Tuning a nanobody against a Microbacterium sigma factor

The starting design is a nanobody that sits against a helical face of a Microbacterium sigma factor, touching it with all three CDR loops.

Target: MTTLAPSPRTGEDDPWAGASALLPRVARGDQLAFAELYDLTAGGMFGLLRGMVDDPLRAEKLLEDVFLDVWTRAASFPGRHGSVASWLYGIARRAAARVEPTGSLEDGSAVA

Starting nanobody: QVQLVESGGGLVQAGGSLRLSCAASGFTDNILEMRWYRQAPGKEREWVAAITARGGKTYYADSVKGRFTISRDNAKNTVYLQMNSLKPEDTAVYYCNVLMPESEGGMSKYWGQGTQVTVSA

Predicted complex (target, then binder):
């Protein structure tokens, strides 16, 4: 019952270690490599984001923001210094931290 | 050019079944995921199901698990939603959606026009 998050220290325990070879191709704009990376990782990332925010629609939007960041910044993947899981988790945590708690419908104005 | 066309909606009694289709045309093979959403009157749009384009992995909202099945025709960019054991609360307009990357580093979502599903008590 191991979670996605727990322990990438060197990449050997990275549940997505096999995806690391995709990142250089993604950095070069290879859309098929990106689709493969999405297929391998998006379900786990969505589950993580669902644990961070209550609203499934906000989790979906965050997932899209995470993969937009991946698509845009794949060249910054640290390679052998980090793991794919650690890198993606860092992106997800940063994306979730920028989001205010799901705003109440009353947050902009309850009276209009 | 780029089009998503939903079909298969209609009126059905509670407990019945419908199969929705979404035909995608004008897309290349870089689709990431195809999805179904729904929006009932007076409610926010709700994600229903998704299928990844490369590996065909499927995901469902809790409210439809065990009753709905998403699938894809591997020869076409067509996605299906088989809806069984329908309930009045499944009444909504159902929308197909496609997620794909853009060459310049963005991502785009494309939406269909929607198809009405009405479940009578």

Numbering runs sequentially along each chain, not by an antibody scheme. CDR1 lies against the target's Gln31, Phe34 and Tyr38, CDR2 gathers around its Asp39, and CDR3 reaches from its Glu64 to Trp71. Every structure and outcome here comes from computation, not from an assay. Each mutant is built on the baseline, the best design so far, and compared with it.

Problem: What do D29T, T52P and P101A, one in each CDR, do together?

Solution: Predicted affinity falls. Proline lacks the hydroxyl with which Thr52 hydrogen-bonds to target Asp39, and it also loses target Tyr38. Pro101 rests against the target's Gln31, Phe34 and Trp71, while the smaller alanine keeps only Phe34. Their separate costs are unknown.

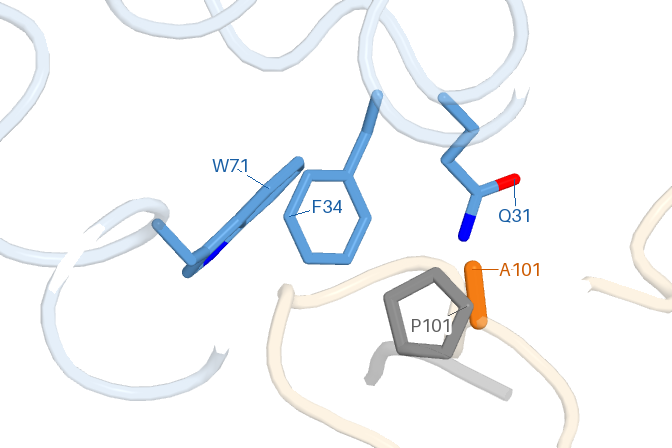
P101A with target Gln31, Phe34 and Trp71, showing the old side chain in gray, the new one in orange and target residues in blue. The close-ups each come from a single predicted structure, whose polar contacts are dashed; the text follows the consensus of the predictions, so the two can differ.

Problem: How do R54K and G56V in CDR2 fare with E102A in CDR3?

Solution: They are predicted to destabilize the complex greatly. Lys54 keeps the salt bridge to target Glu36 but loses target Ala35. Backbone hydrogen bonds also vanish, from binder Gly55 to target Asp39 and from position 102 to target Trp71. Valine may restrict a turn that glycine allows.

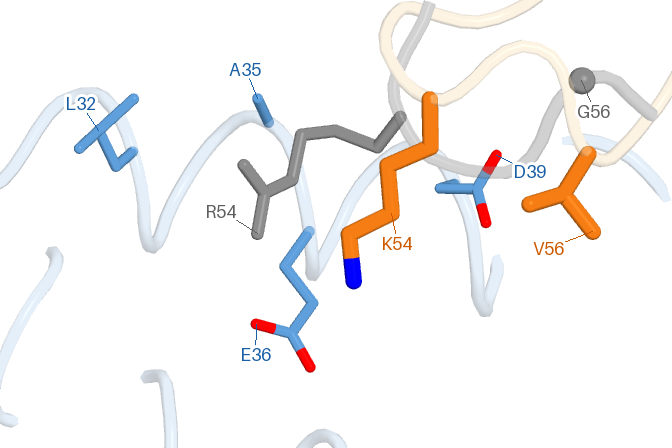
R54K and G56V with target Ala35, Glu36 and Asp39.

Problem: What happens with G105R in CDR3?

Solution: Predicted affinity rises, and this mutant becomes the baseline. Glycine offers only a backbone hydrogen bond to target Thr72. Arginine lies against the target's Trp71 and Thr72 and bonds to the backbone of its Val26, Ala27 and Trp71. Its long reach and hydrogen-bond donors probably suit the carbonyls there.

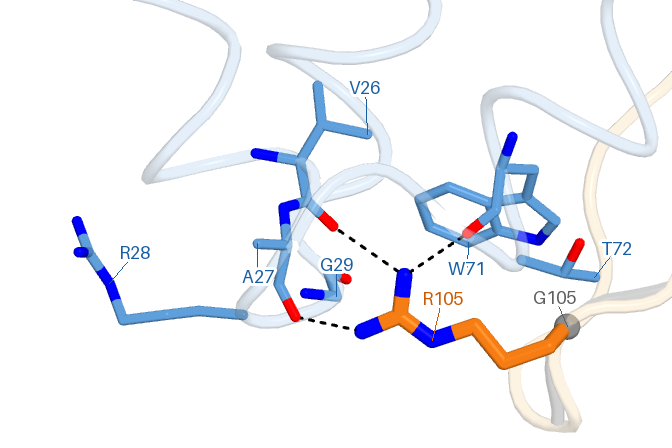
G105R with target Val26, Ala27, Trp71 and Thr72.

Problem: What follows from L32K in CDR1 with R105E and G106A in CDR3?

Solution: Predicted affinity falls sharply, and the nanobody cannot be placed reliably. In the baseline, binder Leu32 nestles against the target's Phe34, Ala35 and Tyr38, probably an awkward home for a charge. Glutamate also lacks the donors that Arg105 offers the target backbone.

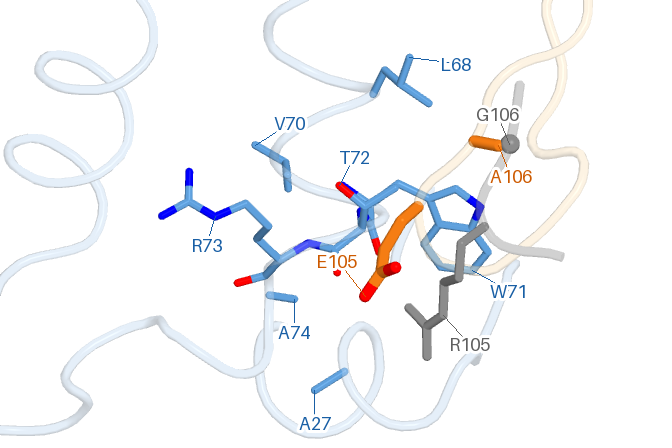
R105E and G106A, overlaid on the baseline pose, with target Ala27, Trp71 and Thr72.

Problem: How does R35K in CDR1 combine with P101L and G106L in CDR3?

Solution: The set is predicted to destabilize the complex, and the nanobody shifts. Arg35 pairs with the target's Glu60 and Glu64, but lysine pairs only with Glu60. Leu101 preserves proline's contacts, whereas Leu106 gives up glycine's backbone hydrogen bond to target Trp71.

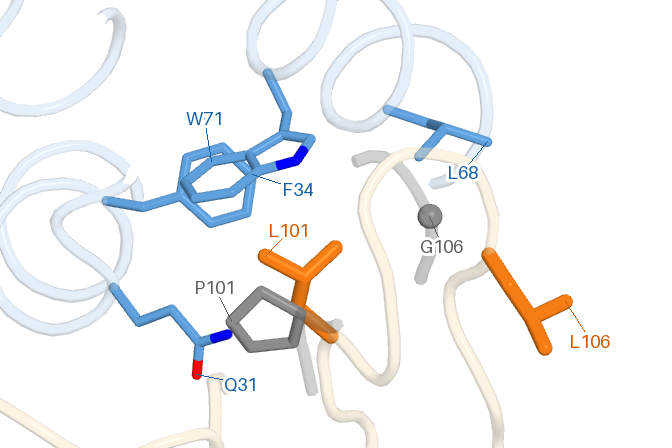
P101L and G106L with target Gln31, Phe34, Leu68 and Trp71.

Problem: What about G55S and Y59V in CDR2, plus R105D?

Solution: A large fall in predicted affinity follows. Ser55 adds a hydrogen bond to target Asp39, and Val59 meets target Phe46 instead of Gly43. Short, acidic Asp105 loses arginine's bonds to the target backbone, while binder Pro101 slips off the target's Phe34 and Trp71. The loosened CDR3 is a plausible cause.

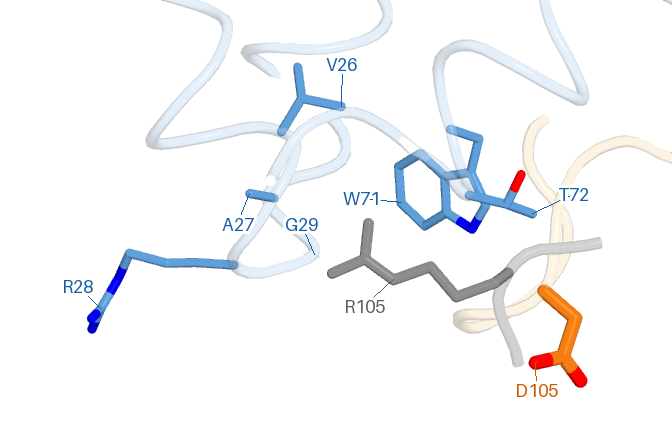
R105D with target Val26, Ala27, Trp71 and Thr72.

Problem: What does T52S in CDR2 do alone?

Solution: Predicted affinity falls. Serine retains a hydroxyl, yet loses both the hydrogen bond to target Asp39 and the packing against target Tyr38. Binder Lys57 also loses its bond to that aspartate's backbone. Threonine's methyl group probably provides packing and helps aim the hydroxyl.

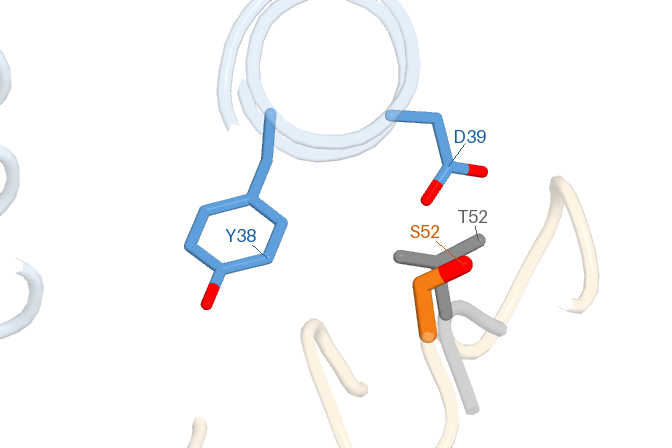
T52S with target Tyr38 and Asp39.

Problem: How does the complex respond to R54I in CDR2?

Solution: It is predicted to be strongly destabilized, with no dependable binding arrangement. Arg54 lies along the target's Ala35 and Asp39 and forms a salt bridge with its Glu36. Isoleucine, branched and nonpolar, may suit this acidic patch poorly.

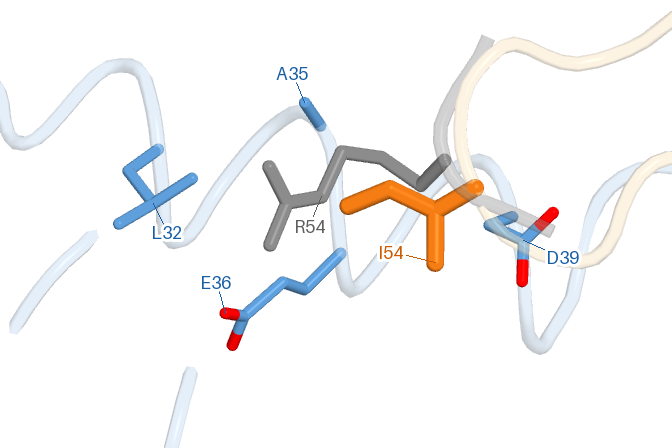
R54I, overlaid on the baseline pose, with target Ala35, Glu36 and Asp39.

Problem: What comes of D29S, R54H and P101I, spread over the three CDRs?

Solution: Predicted affinity holds about level, so the baseline stays. His54 has no salt bridge but lies against the target's Ala35, Glu36 and Asp39. Ile101 keeps proline's partners, and Ser29 only grazes target Gln31. In this combination, the salt bridge appears dispensable.

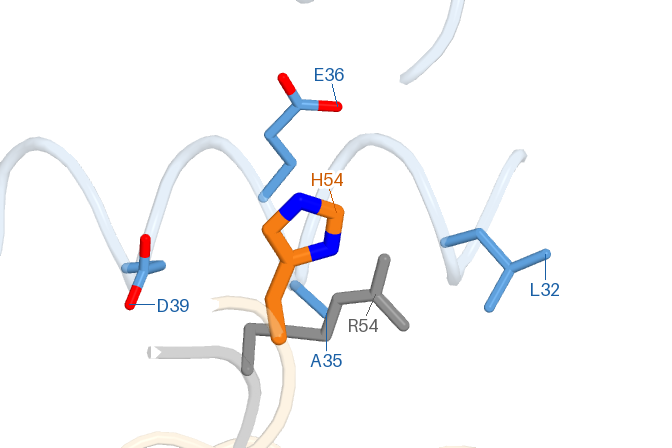
R54H with target Ala35, Glu36 and Asp39.

Problem: What is the effect of R105Q in CDR3?

Solution: The mutation is predicted to destabilize the complex. Glutamine can donate hydrogen bonds, but here it makes none of arginine's bonds to the target backbone and only brushes the target's Leu68, Trp71 and Thr72. Length, positive charge or both seem to matter in this baseline.

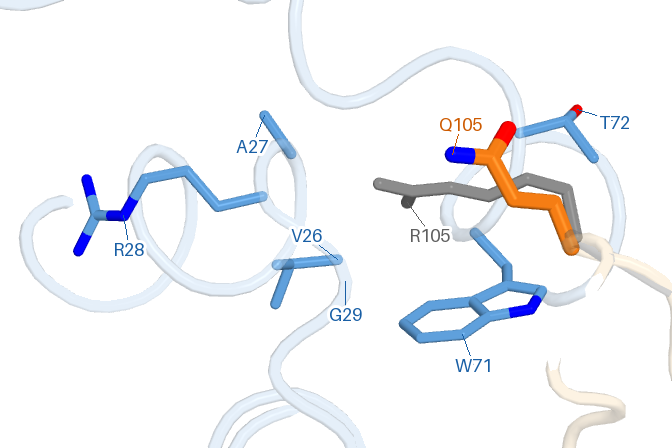
R105Q with target Val26, Ala27, Trp71 and Thr72.

Problem: What do N30V, K57R and P101A, one per CDR, do together?

Solution: Predicted affinity rises, and all three join the baseline. Val30 keeps asparagine's contact with target Gln31, adds a backbone hydrogen bond to it, and reaches target Leu32. Arg57 adds a salt bridge to target Asp39 that lysine does not make. Ala101 lets go of the target's Phe34 and Trp71, but binder Asp29 and Ser103 gain hydrogen bonds to target Gln31. No single mutation can take the credit.

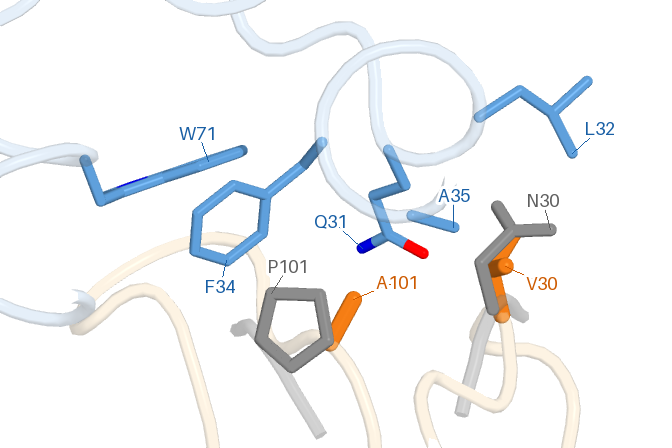
N30V and P101A with target Gln31, Leu32, Phe34 and Trp71.

Problem: How does V30S in CDR1 fare with T52Y and Y59T in CDR2?

Solution: Predicted affinity falls steeply. Ser30 hydrogen-bonds to target Gln31 but lacks valine's packing. Bulky Tyr52 touches target Tyr38 while losing target Asp39, and Thr59 no longer reaches target Gly43. Both loops seem to fit less closely.

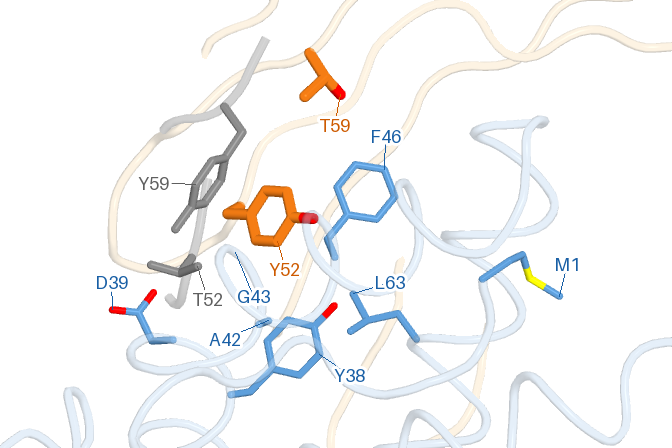
T52Y and Y59T with target Tyr38, Asp39 and Gly43.

Problem: What happens with L32I in CDR1 and S103R and K109Q in CDR3?

Solution: Predicted affinity is essentially unchanged. Ile32 covers the same hydrophobic patch as leucine. Arg103 loses serine's bond to target Gln31 but keeps the backbone bond to target Trp71, and Gln109 replaces a salt bridge to target Glu64 with a hydrogen bond. None is carried forward.

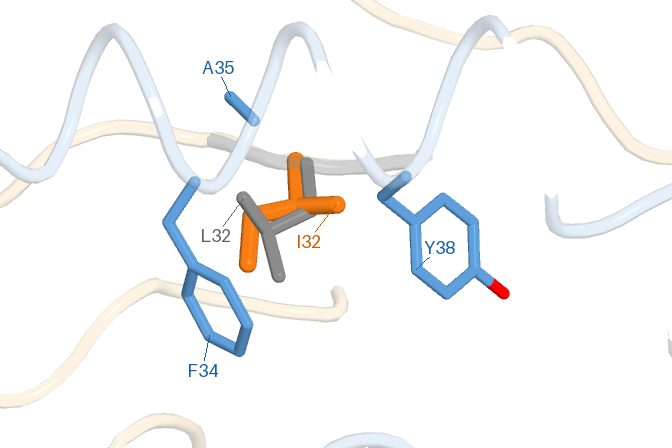
L32I with target Phe34, Ala35 and Tyr38.

Problem: What does E33L in CDR1 change?

Solution: It is predicted to destabilize the complex. Leucine still rests against target Tyr38 but cannot accept a hydrogen bond as glutamate does. With no other contact changing, that bond is the likely difference.

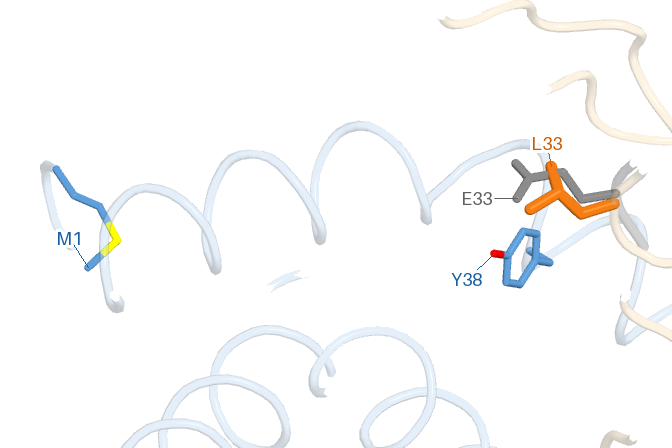
E33L with target Met1 and Tyr38.

Problem: How do E102Q, E104M and R105M, all in CDR3, play out?

Solution: Predicted affinity hardly moves, and the baseline stands. All three positions only skim the target around its Trp71, before and after. Arg105 no longer bonds to the target backbone in this baseline, which may explain why it can now be replaced.

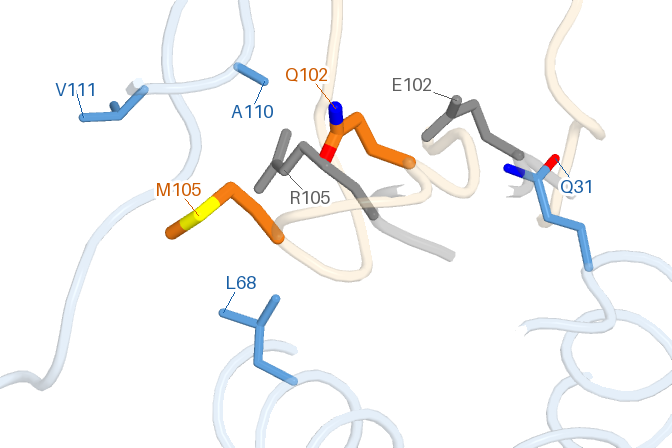
R105M and E102Q with target Gln31, Leu68, Ala110 and Val111.

Problem: What does S103I in CDR3 do alone?

Solution: The complex is predicted to be about as stable, and serine stays. Isoleucine drops the side-chain hydrogen bond to target Gln31 and keeps the backbone one to target Trp71, suggesting that the hydroxyl contributes little.

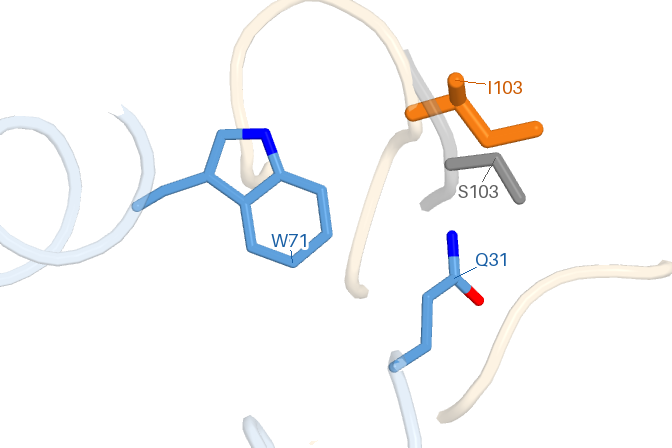
S103I with target Gln31 and Trp71.

Problem: What results from T52S and G56S in CDR2 with E104S in CDR3?

Solution: Predicted affinity falls. Ser52 keeps its hydrogen bond to target Asp39 this time but again loses target Tyr38, and binder Arg57 loses its bond to the aspartate's backbone. Positions 56 and 104 remain peripheral. The pattern again suggests a role for threonine's methyl group.

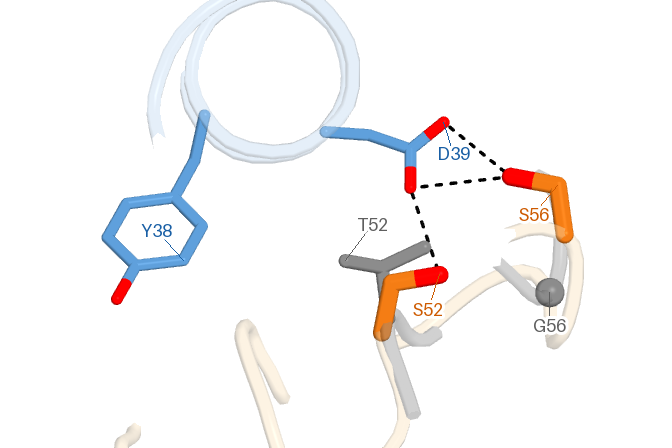
T52S and G56S with target Tyr38 and Asp39.

Problem: How do D29N, R54I and M107H, across the three CDRs, combine?

Solution: Together they are predicted to destabilize the complex. Asn29 preserves aspartate's contacts with target Gln31. Ile54 settles against the target here, though without the salt bridge to its Glu36. His107 loses methionine's contacts with the target's Phe34 and Phe67, rings that probably prefer a flexible, nonpolar partner.

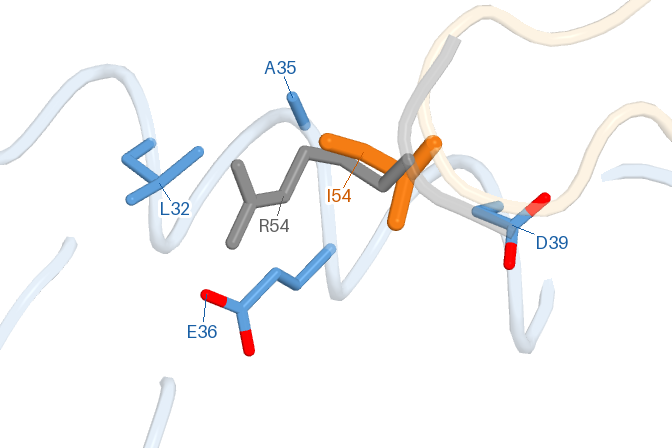
R54I with target Ala35, Glu36 and Asp39.

The best design carries N30V, K57R, P101A and G105R. Its predicted affinity is far above that of the start, and its interface is modelled with confidence.

Final nanobody: QVQLVESGGGLVQAGGSLRLSCAASGFTDVILEMRWYRQAPGKEREWVAAITARGGRTYYADSVKGRFTISRDNAKNTVYLQMNSLKPEDTAVYYCNVLMAESERGMSKYWGQGTQVTVSA

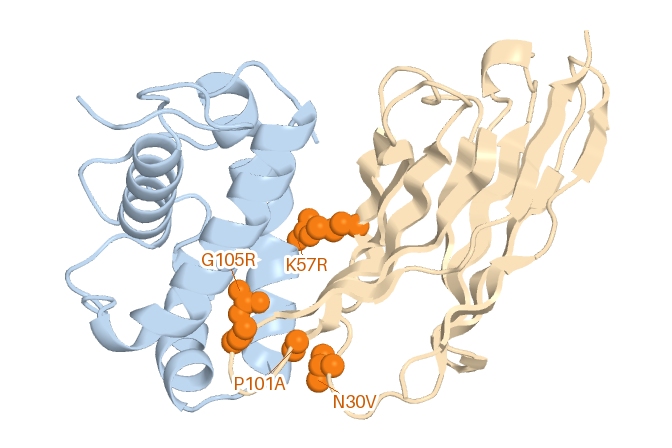
The whole final complex, with the target in pale blue, the binder in pale orange and the side chains changed from the start as orange spheres.

The predictions favor a binder that covers the target's Phe34, Tyr38 and Phe67 with nonpolar side chains: leucine or isoleucine at 32 and, probably, methionine at 107. The clearest polar needs are binder Glu33, bonding to target Tyr38, and Thr52, spanning the target's Tyr38 and Asp39. Arginines at 35, 54 and 57 complement the target's acidic residues, though histidine at 54 is tolerated in one combination. Binder Val30, Arg57 and Ala101 are favored as a set. Arginine at 105 helps when it reaches the target backbone, while positions 102 to 104 look permissive in the final design.

The changes to avoid, by these predictions, are replacing Thr52, even with serine, and putting an aliphatic side chain at 33 or 54. On the less direct evidence of combined mutations, they also argue against a charge at 32, an acid at 105, a smaller residue at 59, and replacing the loop glycines at 56 and 106.